Designing a minibinder against an SGNH hydrolase-type esterase domain-containing protein from an unclassified Mesorhizobium

Target: MIARARLNGIKVLLGTLPPFSGAFEGQPLRTFYSPTKERDREAVNAWIRTSGEADAVVDFERALADPANPSRLLAAFDCGDGLHPSDGGYAEMARLFEEAFESLLRGQ

Starting binder: MSDFEDLYRWSLETWSRAFRAFLRRLRERGRRPPPFDGLVVMVIDRDGRRRVVAVFSPGEDRPLSAEEALEILERRS

Modelled complex:
Amino acid sequence: MIARARLNGIKVLLGTLPPFSGAFEGQPLRTFYSPTKERDREAVNAWIRTSGEADAVVDFERALADPANPSRLLAAFDCGDGLHPSDGGYAEMARLFEEAFESLLRGQ
Amino acid sequence: MSDFEDLYRWSLETWSRAFRAFLRRLRERGRRPPPFDGLVVMVIDRDGRRRVVAVFSPGEDRPLSAEEALEILERRS
Repeated sequence: MIARARLNGIKVLLGTLPPFSGAFEGQPLRTFYSPTKERDREAVNAWIRTSGEADAVVDFERALADPANPSRLLAAFDCGDGLHPSDGGYAEMARLFEEAFESLLRGQ
Repeated sequence: MSDFEDLYRWSLETWSRAFRAFLRRLRERGRRPPPFDGLVVMVIDRDGRRRVVAVFSPGEDRPLSAEEALEILERRS
């Protein structure tokens, strides 16, 4: 799909997956995190950053991560469950989308 | 469900909300989406295989399925 879209003149943006190692921490009956999910997230993010398949990369992982603990959401961007962004987190993702679109328009 | 299904659902929910926030940001500034057929593609790796999760077009206010995105590509080819 990606290569076919680009051959047809469609611009492709790929976004990295935000961190979720803090998911449902302190809520023992709720679960999301697994070592398999973490491995898959890391693998896809590495591919997104290095593959050359996209016209632009939107690095949501770096933007939303706690710099002191990058496998976790920064508190300000965490809605409180360690998994879903806060309103501020979504606003930051939206800013990154806008920046990426503006970059693609300039490169035309 | 499977670990892949959990990642798929979470990614779709998260990116859909982020994309709607992006569109709202443009509207609040009196701006329109760019006038080109652009796609935002989410990809999830499953055992070394990449999967398209969602496709976003600036002209749409909801994510497209992989099937809908392929139809757009077919119309352009």

All structures and binding effects described here were computed, and none was measured.

1. The candidate D6Y/L73A was disfavored by the calculation relative to the starting binder, the initial reference. In the binder's first helix, Tyr6 reached target Phe20 but gave up the salt bridge from Asp6 to target Lys37. In the second helix, Ala73 kept target Ile10 but lost Arg4 and Ala5. Either loss could have outweighed the new aromatic contact.

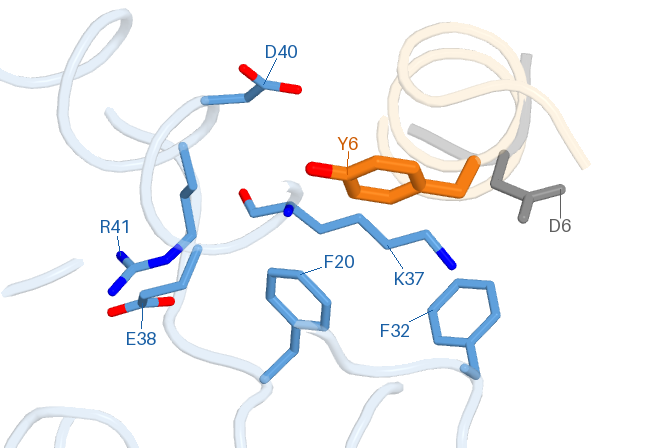
D6Y near target Phe20, Phe32 and Lys37, with the old side chain gray, the new one orange and target residues blue. Only one of the repeated predictions is pictured each time, with dashes for its possible hydrogen bonds; some don't hold up in repeat predictions, and the text doesn't count them.

2. R25K/F36N was predicted to be beneficial and became the reference. Lys25, in the first helix, preserved the salt bridge to target Glu98. Loop residue Asn36 gave up the packing of Phe36 against target Lys11, Phe101 and Leu105, while neighboring Asp37 gained a backbone hydrogen bond to Lys11. Removing the ring may have helped the binder's first strand pair with the target's.

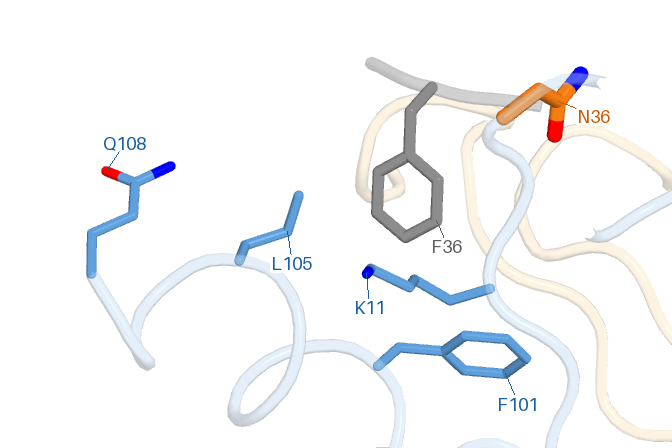
F36N with target Lys11, Phe101, Leu105 and Gln108.

3. The calculation strongly disfavored K25T/D37S. Short, uncharged Thr25 lost the salt bridge to target Glu98. Ser37 touched target Phe101, but the backbone hydrogen bonds from binder positions 37 and 39 to target Lys11 and Leu13 disappeared. Weaker strand pairing probably contributed to the decline.

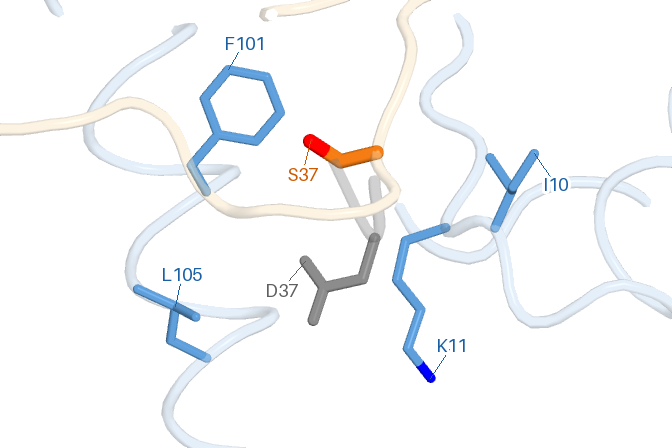
D37S with target Ile10, Lys11, Phe101 and Leu105.

4. A18K/A21V/D45A/P58F was predicted to be strongly deleterious. No reliable binding arrangement emerged, so the new contacts were unknown. In the reference, binder Ala18 lay against target Met93 and Phe97, and Pro58 against Phe101. A long, charged lysine might fit that greasy surface poorly, but none of the four mutations could be singled out.

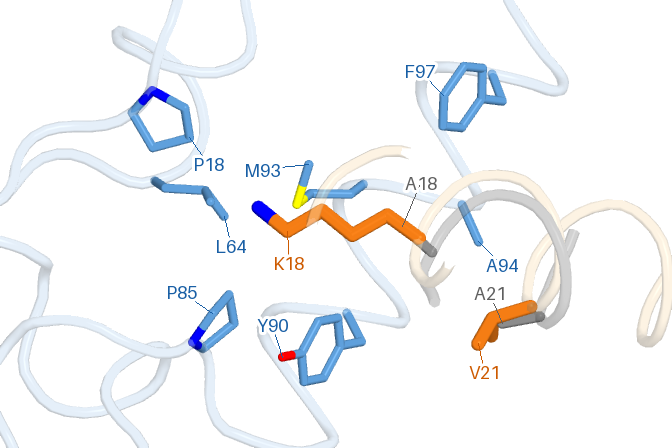
A18K and A21V, laid onto the reference pose, near target Met93, Ala94 and Phe97.

5. D3E/D37N was disfavored by the calculation. Glu3, at the start of the first helix, kept the hydrogen bond to target Ser34 but lost the Lys37 salt bridge and the Thr36 contact. Asn37 rested against target Lys11 without the former backbone hydrogen bond, and binder Val41 lost its bond to target Gly15. Both helix anchoring and strand pairing appeared to suffer.

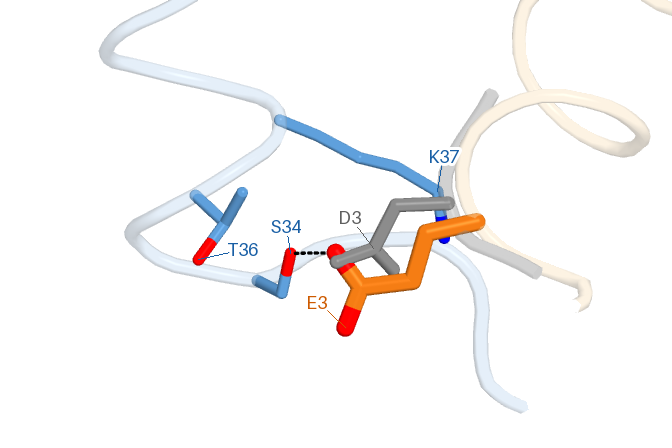
D3E with target Ser34, Thr36 and Lys37.

6. The prediction for R31I/V40K was deleterious. Ile31 removed a salt bridge from the binder's loop to target Glu102. Strand residue Val40 had nestled against target Val58, Phe97 and Phe101, whereas Lys40 lay against Ala5 and Val12 in a shifted pose. Both neighborhoods are nonpolar and would be expected to accommodate a charge poorly.

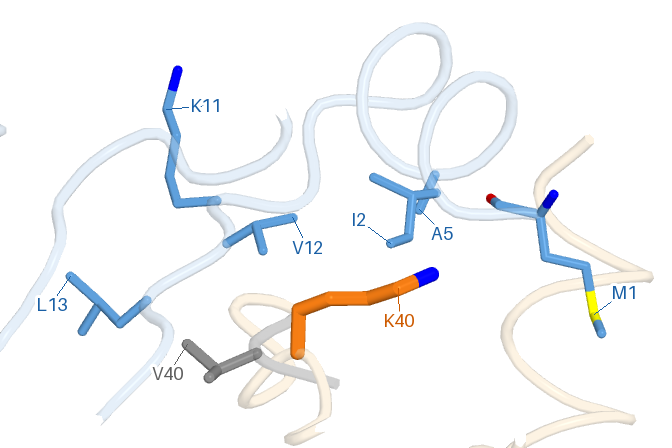
V40K near target Ala5 and Val12, with the old binder laid onto the new pose.

7. F19L/P33L/D45T/S65T was predicted to be deleterious. In the first helix, Phe19 had contacted target Phe97 and Phe101, while the smaller Leu19 only grazed Phe97. Thr45 removed a negative charge beside target Asp40 but lost contact with Val44. Loop positions 33 and 65 had no lasting target contacts before or after. Lost hydrophobic packing was a plausible cause.

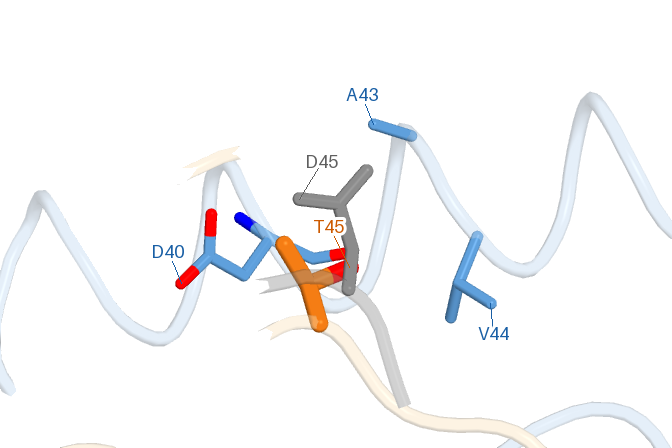
D45T with target Asp40, Ala43 and Val44.

8. The calculation disfavored P58D/L70R. Binder Pro58, in a loop, had leaned on target Phe101, and Leu70, in the second helix, on target Met1. Neither charged replacement maintained a contact, and the pose shifted. These nonpolar target side chains probably offered little to compensate for stripping water from a charge.

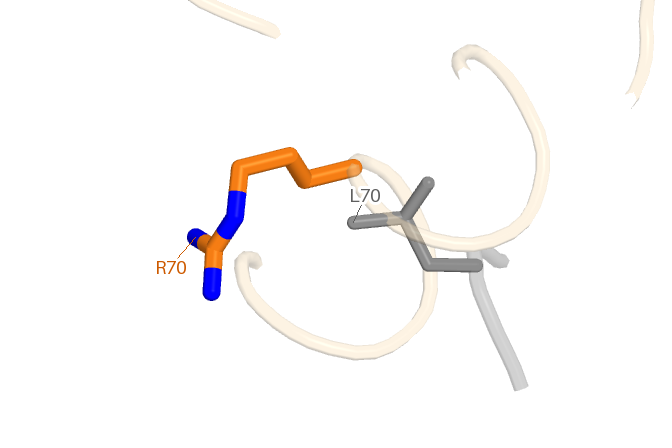
L70R, with the old binder laid onto the new pose and no target residue close enough to draw.

9. D3A/R31L/P35G/L73R was predicted to be strongly deleterious. Ala3 could neither hydrogen-bond to target Ser34 nor pair with Lys37, Leu31 lost the Glu102 salt bridge, and Gly35 lost Leu105. Arg73 gained a hydrogen bond to the backbone of target Asn8, but this apparently did not offset those losses and the missing strand bonds to target Lys11.

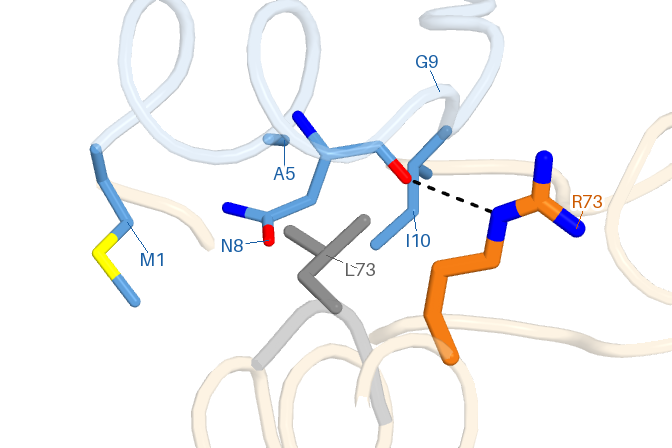
L73R with target Ala5, Asn8, Gly9 and Ile10.

10. D45N/F56Y/L70M/E74W was disfavored by the calculation. Asn45 removed the like-charge pairing with target Asp40, and Met70 still touched target Met1. However, Tyr56, in the second strand, lost target Phe97, and Trp74 kept only packing where Glu74 had formed a salt bridge with target Arg4. These losses may have masked any electrostatic relief.

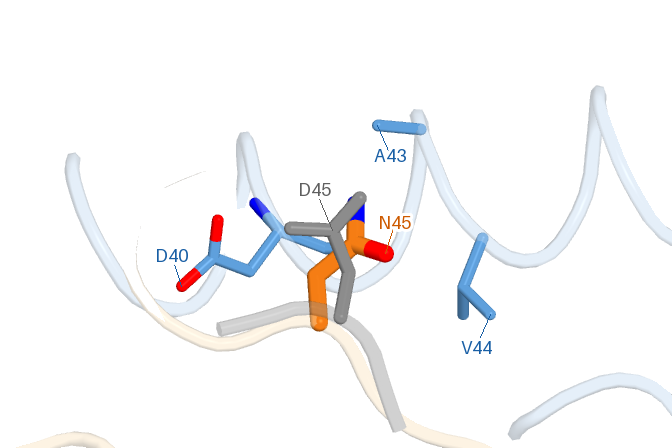
D45N with target Asp40, Ala43 and Val44.

11. The calculation strongly disfavored R50W/P58R. Trp50, in the second strand, lay against target Trp47 just as arginine had. Arg58 lost the proline's contact with target Phe101, and the pose shifted. Together with candidate 8, this suggested that a charge of either sign suited position 58 poorly, although neither mutation was tested alone.

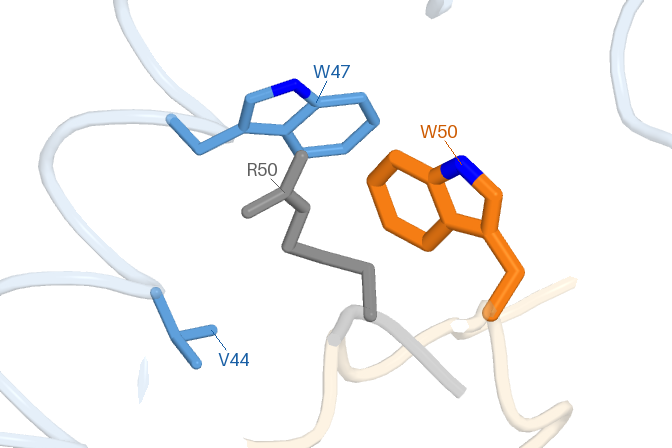
R50W with target Val44 and Trp47.

12. D37V/V40I was predicted to be beneficial and was carried forward as the reference. Val37 traded a backbone hydrogen bond for packing against target Lys11, Leu13 and Phe101. Ile40 left the Phe97 patch for target Met1, Ile2, Val12 and Leu14, and formed backbone bonds to Leu13 and Gly15. It thus took over much of binder Val41's earlier role, suggesting that the strand had slid by one residue. Both new side chains are hydrophobic and branched at the beta carbon, which generally suits strands.

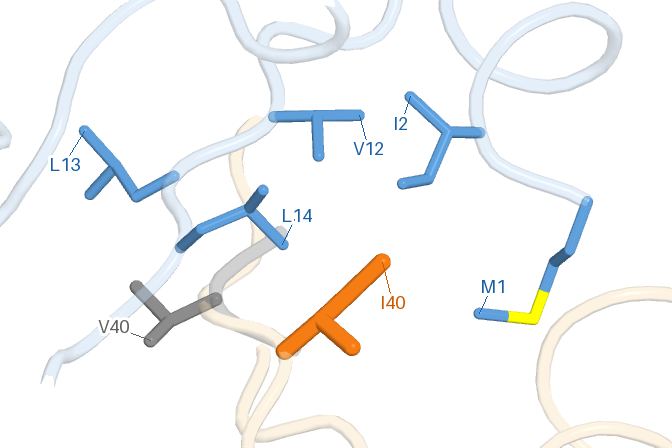
V40I with target Met1, Ile2, Val12 and Leu14, the old binder laid onto the new pose.

13. K25R/L73H was predicted to be neutral, and the reference was retained. Arg25 kept the salt bridge to target Glu98 and added contacts with Ala94 and Arg95. His73 kept target Ile10 but lost Ala5. Either both mutations mattered little or their effects canceled.

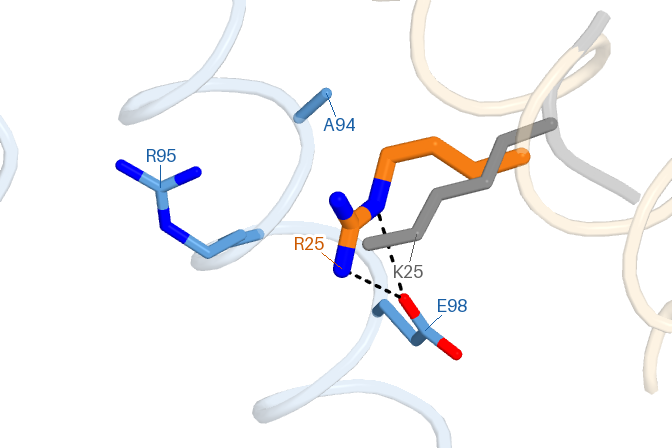
K25R with target Ala94, Arg95 and Glu98.

14. The calculation favored D3E/D6Q/S11A/F22L, which became the reference. All four mutations lay in the first helix. Unlike in candidate 5, Glu3 kept all the aspartate's contacts. Gln6 replaced a salt bridge to target Lys37 with a hydrogen bond, and Leu22 covered target Ala94, Phe97, Glu98 and Phe101 as phenylalanine had. Position 11 remained without a stable target contact. The contacts did not clearly explain the gain, though all four new residues tend to favor helices more than their predecessors.

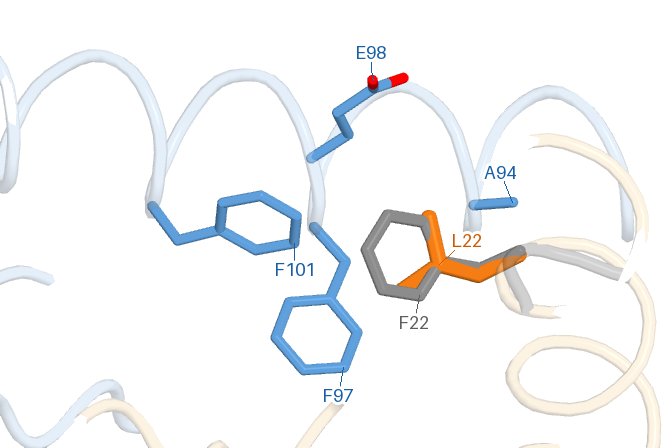
F22L with target Ala94, Phe97, Glu98 and Phe101.

15. F19L/R46L was predicted to be strongly deleterious. Leu19 again barely reached target Phe97, and binder Leu39 lost target Leu14 and Phe60. Loop position 46 had no lasting target contact with either side chain. Both candidates containing F19L had declined, consistent with a role for the ring, though an indirect effect of R46L remained possible.

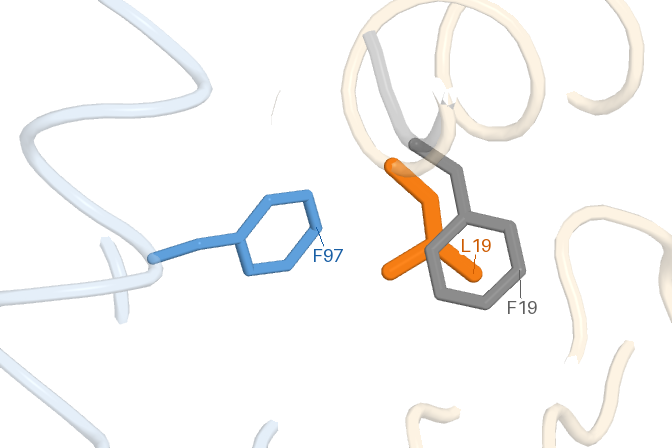
F19L beside target Phe97.

16. W10F/R17E/L22I/F56W was strongly disfavored by the calculation. In the first helix, Trp10 had contacted target Leu17, Pro18, Phe20, Phe32 and Leu83, and hydrogen-bonded to the Leu83 backbone. Phe10, smaller and lacking the indole NH, kept only the packing on Phe32 and Leu83. Glu17 largely withdrew from target Tyr90, Ile22 traded Glu98 and Phe101 for Met93, and Trp56 lost Phe97. The underfilled tryptophan site was probably one of several costs.

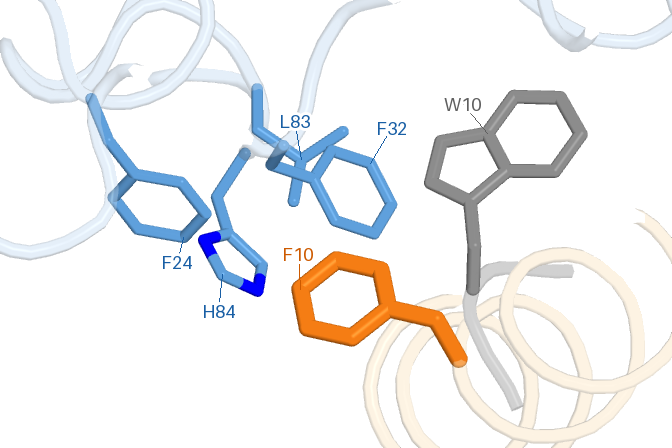
W10F with target Phe32, Leu83 and His84, the old binder laid onto the new pose.

17. The prediction for E3T/T14I/W15K/L39W was strongly deleterious. Thr3 lost the hydrogen bond to target Ser34 and the Lys37 salt bridge, while Ile14 added a contact with target Pro18. Lys15 hydrogen-bonded to the backbone of target Gly15 but abandoned Leu17, Pro18 and Met93, a nonpolar surface presumably better covered by tryptophan. In the first strand, the bulkier Trp39 lost target Leu14.

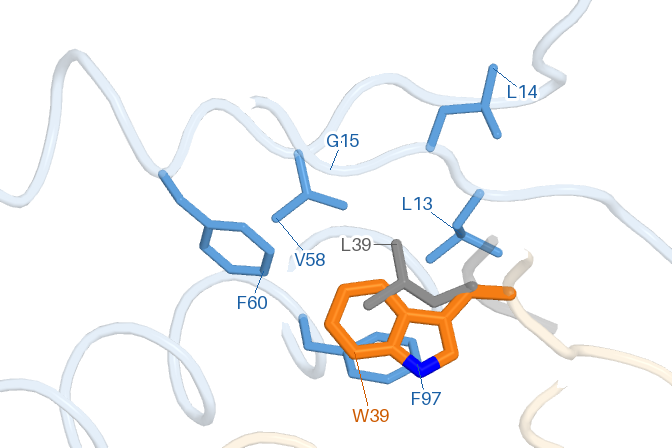
L39W with target Leu13, Leu14, Phe60 and Phe97.

Candidate 14 was the best design overall and was strongly favored over the start by the calculation, with a confidently predicted interface. It carried D3E/D6Q/S11A/F22L/R25K/F36N/D37V/V40I.

Final binder: MSEFEQLYRWALETWSRAFRALLRKLRERGRRPPPNVGLIVMVIDRDGRRRVVAVFSPGEDRPLSAEEALEILERRS

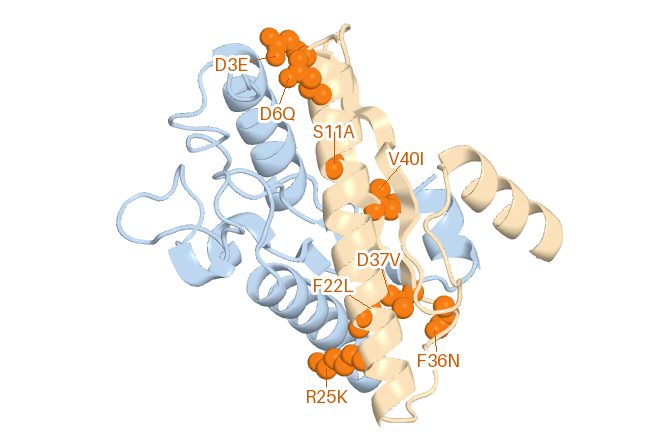
The final complex, with the target pale blue, the binder pale orange and side chains that differ from the start as orange spheres.

The predictions favored a binder that laid a helix across the target's hydrophobic surface and paired a strand with target Lys11 to Gly15. Because mutations always came in groups, individual preferences remained inferences. On the binder's helix, the favored side chains were tryptophan at 10, for packing and the bond to target Leu83, and tryptophan at 15, against target Leu17, Pro18, Phe60 and Met93. A small residue at 18, phenylalanine at 19 and leucine at 22 covered the patch around target Phe97. On the strand, the predictions favored aliphatic Val37, Leu39 and Ile40, supported by nonpolar Phe56, Pro58 and Leu70 elsewhere in the binder.

Around this core, the calculation favored complementary charges: an acid at binder position 3 for target Lys37, lysine or arginine at 25 for Glu98, arginine at 31 for Glu98 and Glu102, and glutamate at 74 for Arg4. It disfavored candidates that put charges at binder positions 15, 18, 40, 58 or 70, shrank the aromatic side chains at 10 or 19, or disrupted the strand pairing.